The surface this nanobody covers is helical and chemically mixed, with hydrocarbon and aromatic side chains lying among polar and charged ones. It belongs to a flagellar biogenesis protein from Pseudoalteromonas. Every structure and outcome here comes from a predictive model, and none has been tested by experiment.

Target: MDNKTELCIQQLNSQISSLEALTQLLDEELTALSSRNGDGLKDIARQKITFLNTIQKTDKDLSTFPADIFKDPDVVPLTKKVNTLLHKCKNQNEVNAKAAHLANMTVRELKEILIGTPTSTTYTEEGSVVENVGELVKNLKA

Starting nanobody: QVQLVESGGGLVQVGGSLRLSCVVSGSDFSFQNAGWYRQAPGKRREMVADIRVSGDTDYAGSVKGRFTISRDNAKKTSYLQMNNVKPEDTGVYYCRLYRYGDYWGQGTQVTVSS

Co-folded model of the target and the binder:
């Protein structure tokens, strides 16, 4: 196993760990939404942004490896695990978005909790989705 | 389920041009590296061109200067522009996505004739 392959495996394992942590955090988010725990949601949103930034950074680093490394028998299973976890996180995030809507939380308050930046000073109607944290976050939300 | 659908193959005259497209569904294309591979009768499948999420590209020596790979993340599509085609470019062209998983299209035939 050469040095570039070992570095790729290290990055994939880091990505797996981050995605597993995000999955657990999304479970906690659903619980907090069900109990309308606003203080808990604020803390979860802060942690969620940290994991999403880490996942995005690791994703960018992974994009720099040569194509043939991703054919390596030791690498392929890890890449498939990352893909499965990304799909799982996207599905859970869609569930959480629906739960937030059903809990009648205002979109402004939820957006402020999840991204830390208001999208509007007032909001009174149908929810708008959080769209501006980055491509990875948008994909996870969608 | 991830699906890759190639199009744009067919018959092209020596020295002509052809543009292959690969439309992706069931995965977020923006996370993936994309490649084009080809297989001529009786030969192994070989890399032709590769474009990573960063935009960095690599080409097989036999196609450098003649082929250009590009991507459109909004359309979930990779492209292979084939210029100045030669008889040795004849084969089945496959698109590939990798990095998170490893996925292949069904292939599209390119035939270069005089």
């Amino acid at each position: 196993m050469d040095n570039k392959t070992e570095l790729c495996i290290q990055q994939l394992n880091s990505q797996i760990s981050s995605l597993e942590a995000l999955t657990q955090l999304l479970d906690e988010e659903l619980t907090a939404l069900s109990s309308r725990n606003g203080d808990g949601l604020k803390d979860i949103a802060r942690q969620k942004i940290t994991f999403l930034n880490t996942i995005q950074k690791t994703d960018k680093d992974l994009s720099t490896f040569p194509a043939d490394i991703f054919k390596d028998p030791d690498v392929v299973p890890l890449t498939k695990k990352v893909n499965t976890l990304l799909h799982k996180c996207k599905n859970q995030n869609e569930v959480n978005a629906k739960a937030a809507h059903l809990a009648n939380m205002t979109v402004r308050e939820l957006k402020e909790i999840l991204i830390g930046t208001p999208t509007s000073t007032t909001y009174t109607e149908e929810g708008s989705v959080v769209e501006n944290v980055g491509e990875l976050v948008k994909n996870l939300k969608a | 389920q991830v699906q890759l659908v190639e199009s744009g193959g067919g018959l092209v005259q020596v020295g002509g041009s052809l543009r292959l497209s690969c439309v992706v569904s069931g995965s977020d294309f923006s996370f993936q590296n994309a490649g084009w591979y080809r297989q001529a009768p009786g030969k192994r499948r070989e890399m032709v061109a590769d474009i990573r999420v960063s935009g960095d590209t690599d080409y097989a020596g036999s196609v450098k200067g003649r082929f250009t790979i590009s991507r459109d993340n909004a359309k979930k599509t990779s492209y292979l522009q084939m210029n100045n085609v030669k008889p040795e470019d004849t084969g089945v062209y496959y698109c590939r996505l990798y990095r998170y998983g490893d996925y292949w299209g069904q292939g599209t035939q390119v035939t270069v004739s005089s």

Residues are numbered sequentially along each chain, not by an antibody scheme. Each round makes one or more swaps in the incumbent, the best design so far, and is judged against it.

## Round 1: both sides of the paratope

D28→L + S54→T + Y100→I + G101→P comes out behind in the prediction, with no reliable binding pose. Binder D28 and S54 have little contact to lose. Y100, however, hydrogen-bonds to target D59 and packs against L62, V82, N83 and L86, while G101 bonds backbone to backbone with target T79. Isoleucine lacks a hydroxyl and proline a backbone NH, but no single swap can be blamed.

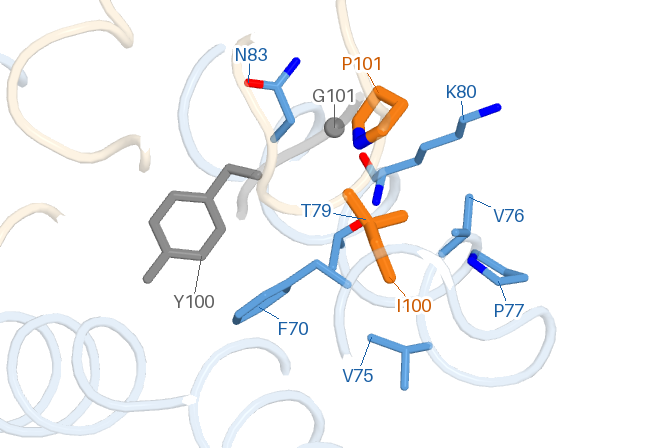
Y100→I and G101→P, laid onto the earlier pose near target T79, K80 and N83, with old side chains gray, new ones orange and target residues blue. Throughout, dashed lines are the polar contacts of just the one model drawn; some don't hold up in repeat predictions, and the text doesn't count them.

## Round 2: all three loops

S27→Y + D28→S + D50→F + Y98→I is predicted to be deleterious, and the model cannot place the binder with confidence. Of the original residues, only Y98 has a substantial contact, against target A67 and F70. S27 grazes target N83, and neither aspartate has a steady partner. Losing the ring may matter, though the swaps are not separated here.

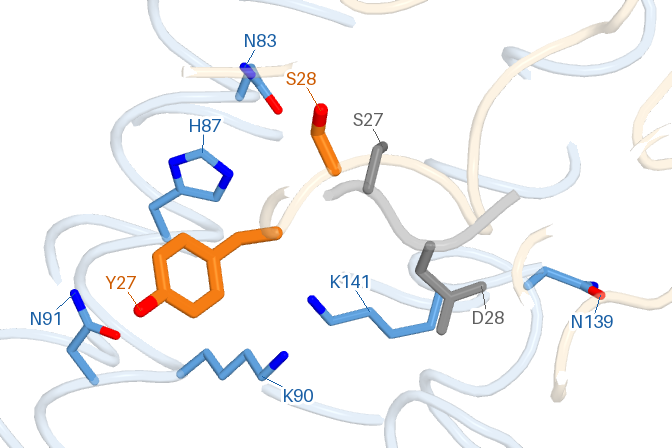
S27→Y and D28→S near target N83, H87 and K90.

## Round 3: position 28

On its own, D28→S comes out behind in the prediction and leaves the pose uncertain. The aspartate makes no steady target contact in the starting design, so the contacts do not explain the result.

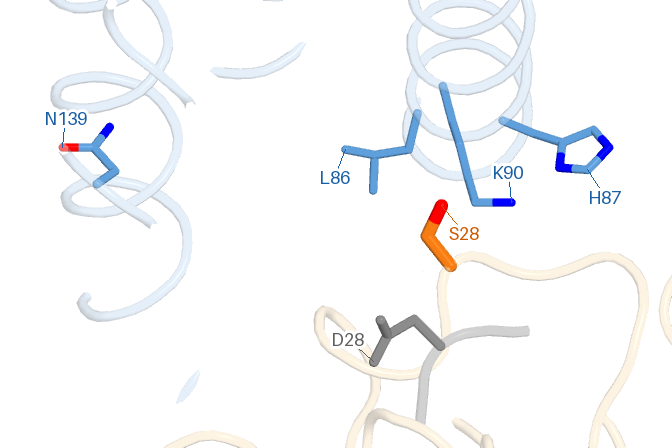
D28→S near target L86, H87 and K90.

## Round 4: position 101

G101→Y is predicted to be deleterious. No dependable pose remains in place of the one where glycine bonds to the backbone of target T79. Such a bond requires the chains to approach closely, and a large ring may prevent that.

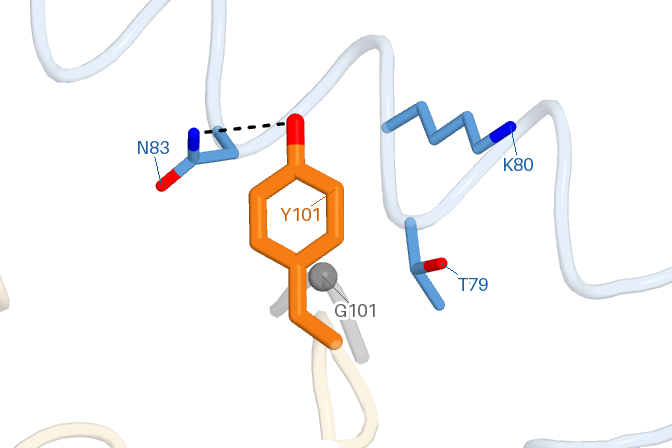
G101→Y beside target T79, K80 and N83.

## Round 5: position 100

With Y100→S, the design comes out behind in the prediction and has no well-defined placement. Serine keeps a hydroxyl but is probably too short to reach target D59, and it has no ring to cover L62, V82 and L86.

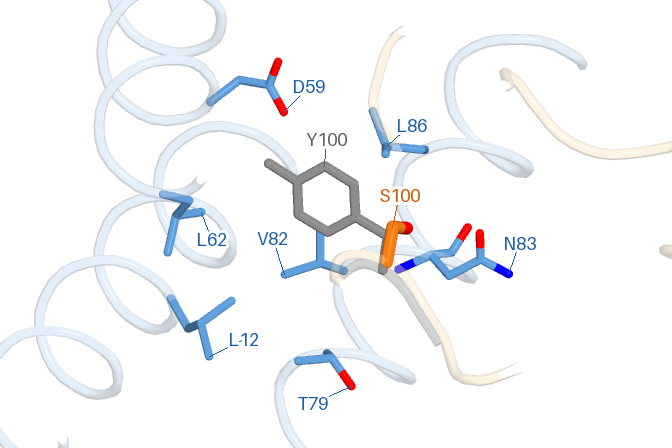
Y100→S, laid onto the earlier pose among target D59, L62, V82 and L86.

## Round 6: position 99

R99→K comes out far ahead in the prediction and becomes the incumbent. Lysine preserves arginine's salt bridge with target D59 and its packing on L62, S63 and F70, but trades a hydrogen bond to the D59 backbone for one to S63. Elsewhere, binder N33 and R52 gain bonds to the backbone of target S63, and R52 also reaches that of F65. The slimmer cation may let the neighbouring loops settle closer.

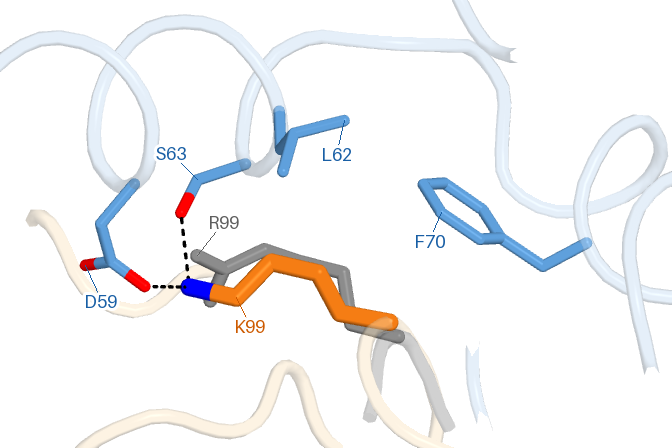
R99→K with target D59, L62, S63 and F70.

## Round 7: around CDR2

The prediction puts D28→N + D50→S + R52→M + Y98→W far behind. Methionine cannot make R52's hydrogen bonds to the backbone of target S63 and F65, and only brushes S63. S50 loses a faint contact with target A67, while W98 packs on A67 and F70 as tyrosine does. N28 gains a hydrogen bond to target H87, and binder F31 now meets target N139. The lost backbone bonds are a plausible cause, though not an isolated one.

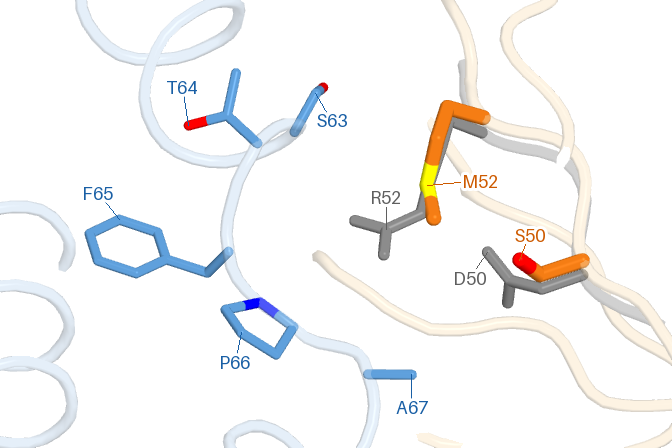
R52→M and D50→S near target S63, F65 and A67.

## Round 8: position 101

G101→T is predicted to be strongly deleterious. Threonine rests against target N83 but gives up glycine's backbone bonding to T79. Binder R96, Y103 and W104 also lose contacts with target A67, N83 and K71, respectively. A side chain branched so near the backbone may disturb the seating of the whole loop.

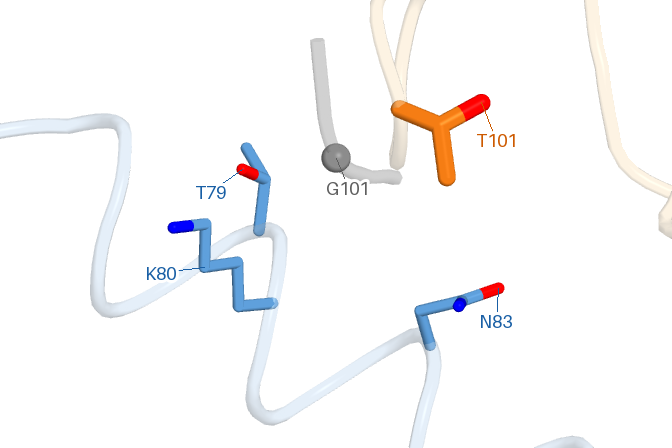
G101→T beside target T79, K80 and N83.

## Round 9: CDR1 and CDR2

S30→Y + Q32→L + N33→D + R52→K comes out ahead in the prediction, and all four swaps are carried forward. Where serine skims target A142, Y30 packs on N139 and bonds to it through its own backbone. L32, like glutamine, hardly meets target N83. D33 keeps a hydrogen bond with target S63, while K52 packs there without arginine's backbone bonds.

The pose shifts. Binder D28 gains hydrogen bonds to target N83 and H87, and F31 gains packing on H87. Meanwhile binder G101 loses its backbone pairing with target T79, and R96 and K99 no longer pack on target K71 and S63, respectively. Closer engagement of CDR1 may outweigh these losses, but the credit belongs to the set.

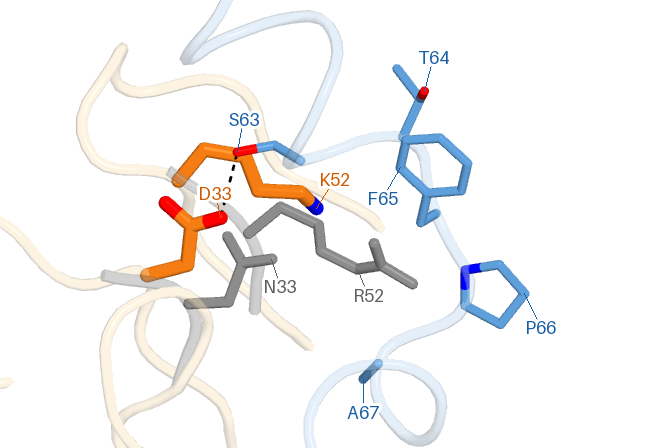
R52→K and N33→D near target S63, T64 and F65.

## Round 10: all three loops

S27→T + F31→W + K52→F + Y100→I falls far behind in the prediction, without a trustworthy pose. In the incumbent, S27 lightly touches target H87, K52 rests on S63, and F31 lies against L86, H87, K90, N139 and L140. Y100 now also reaches target L12 and hydrogen-bonds to Q15. Two extensively packed rings change at once, and either change could be costly.

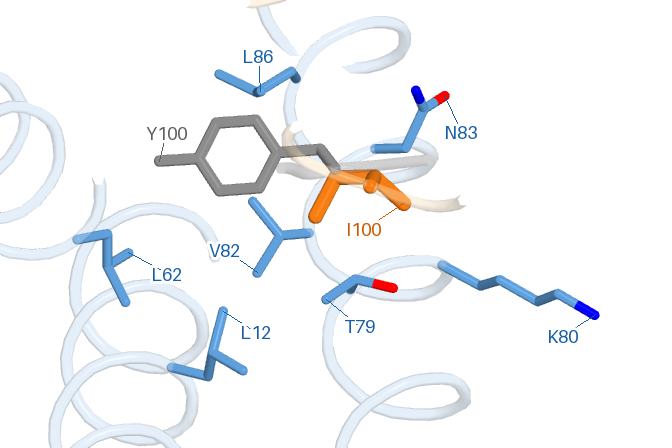
Y100→I, laid onto the earlier pose among target L12, L62, V82 and L86.

## Round 11: position 31

F31→Y is predicted to be deleterious. The ring stays on target L86 and gains L114, but leaves H87, K90, N139 and L140. Binder K52 gains a bond to the backbone of target S63, while D28 and Y100 lose bonds to target N83 and Y100 leaves L12. The added hydroxyl finds no hydrogen-bond partner on the target and may displace the ring.

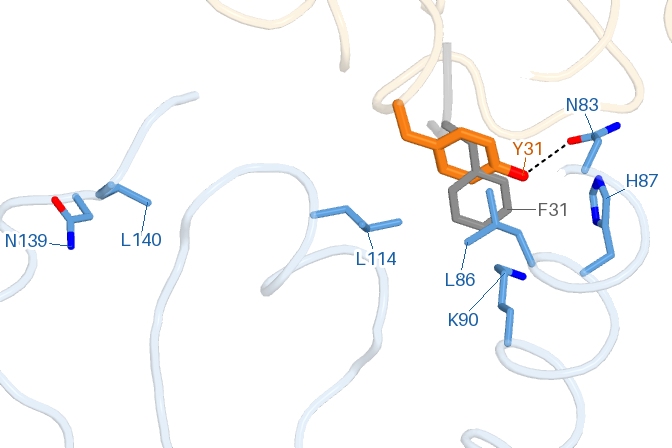
F31→Y among target L86, H87, K90, L114 and L140.

## Round 12: position 100

For Y100→L, the predicted effect is strongly deleterious, and the pose is unresolved. Leucine suits hydrophobic neighbours such as target L12, L62, V82 and L86, but its side chain cannot hydrogen-bond to Q15 or D59. Together with the serine result, this suggests a need for both a broad ring and a polar tip.

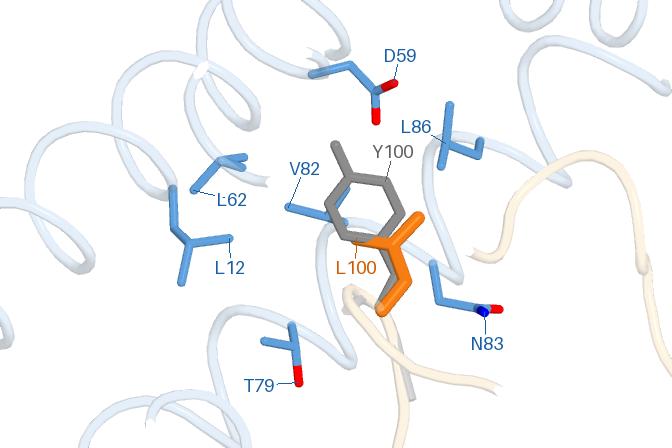
Y100→L, laid onto the earlier pose among target L12, D59, L62 and L86.

## Round 13: position 30

Y30→R comes out behind in the prediction. The packing and backbone bond with target N139 disappear, and arginine lies near the like charge of target K90. Binder D28 gains a salt bridge with K90 but loses its bond to N83, and binder F31 leaves H87 and K90. New bonds from binder K52 to the backbone of target S63 and F65 apparently do not offset the disturbance of CDR1.

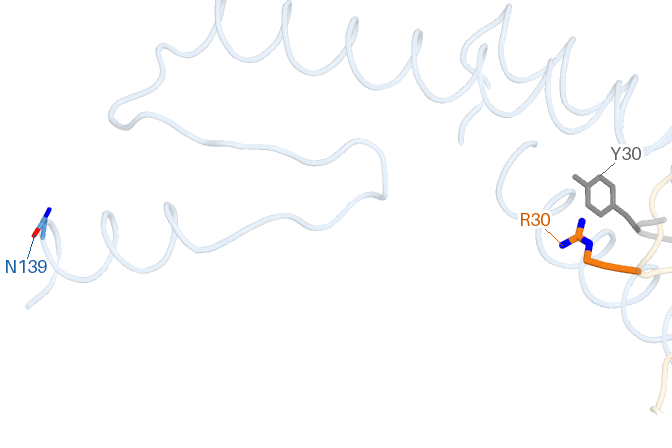
Y30→R beside target N139.

## Round 14: position 53

V53→I lands far behind in the prediction. Valine packs on target E135 and L136, whereas isoleucine has no steady contact and the pose shifts. One extra carbon may be too much for this spot, although the contacts do not establish a clash.

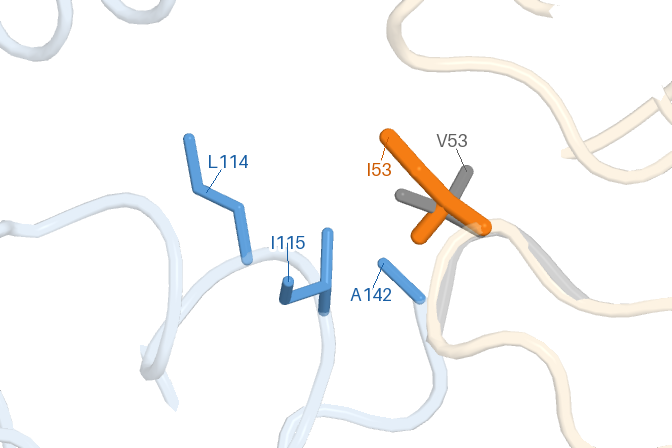
V53→I, with the old binder laid onto the new pose near target L114, I115 and A142.

## Round 15: position 99

K99→V is predicted to be highly deleterious, leaving no credible pose. Lysine lays its hydrocarbon stem along target L62 and F70, forms a salt bridge with D59 and hydrogen-bonds to S63. Valine lacks the reach and positive charge that lysine and arginine share, which probably explains the loss.

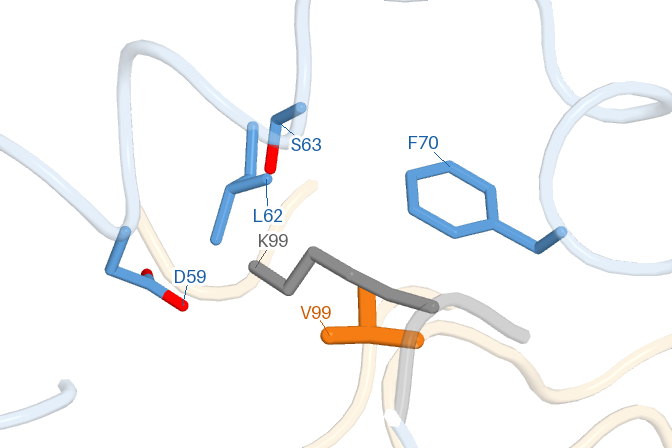
K99→V, laid onto the earlier pose near target D59, L62, S63 and F70.

## Round 16: position 101

G101→S comes out ahead in the prediction and is kept. Since the shift in round 9, glycine has only grazed target T79, and serine now supplies a hydrogen bond to N83. Binder K99 gains a bond to the backbone of target D59, although R96 loses its contacts with target A67 and Y98 leaves F70. Serine's small, unbranched side chain may fit where tyrosine and threonine do not, but those were tried in earlier designs that still had the T79 bond to lose.

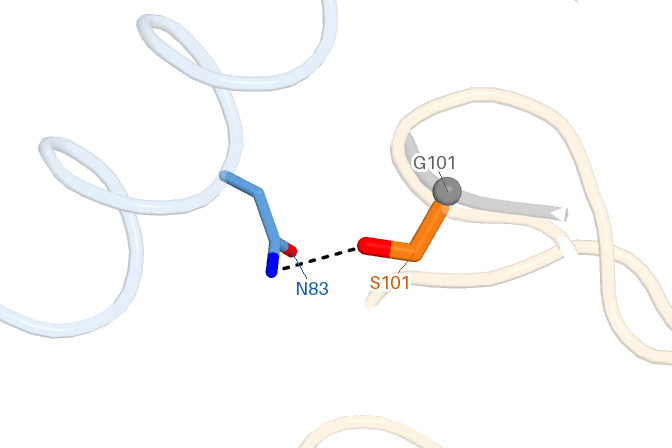
G101→S beside target N83.

## What the target asks of a binder

The best design carries S30→Y + Q32→L + N33→D + R52→K + R99→K + G101→S. It comes out far ahead of the start in the prediction, with a confidently modelled interface.

Final nanobody: QVQLVESGGGLVQVGGSLRLSCVVSGSDFYFLDAGWYRQAPGKRREMVADIKVSGDTDYAGSVKGRFTISRDNAKKTSYLQMNNVKPEDTGVYYCRLYKYSDYWGQGTQVTVSS

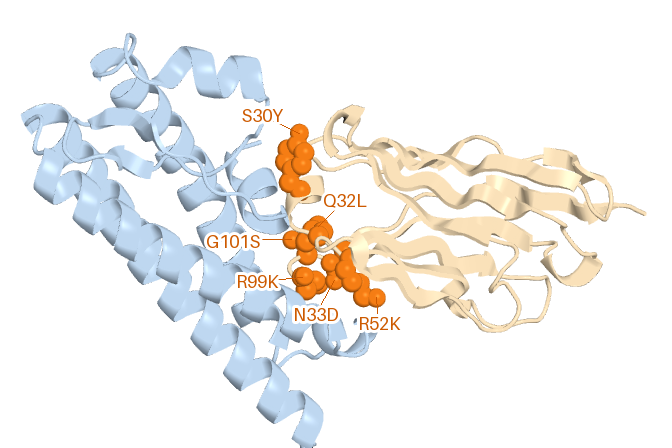
The whole final complex, with the target pale blue, the binder pale orange and side chains that differ from the start as orange spheres.

The predictions favor a CDR3 anchored by two neighbours. Position 99 needs a long, positive side chain, preferably lysine, to pair with target D59 and lie along L62 and F70. Position 100 does best with tyrosine, covering target L12, L62, V82 and L86 while bonding to D59. Next to them, position 101 prefers a small residue, with serine reaching target N83 in the final pose.

In CDR1, the predictions favor phenylalanine at 31 against target L86, H87, K90 and L140, tyrosine at 30 on N139, and aspartate at 28, which ends up bonded to N83 and H87. In CDR2, valine at 53 suits target L136. Binder D33 and K52 meet target S63, though their separate contributions are untested.

The changes to avoid, as modelled, are a short, uncharged residue at 99, serine or leucine at 100, bulk or branching at 101, serine at 28 and a positive charge at 30 beside target K90. Even a hydroxyl added to F31 or a carbon added to V53 is predicted to weaken the interface.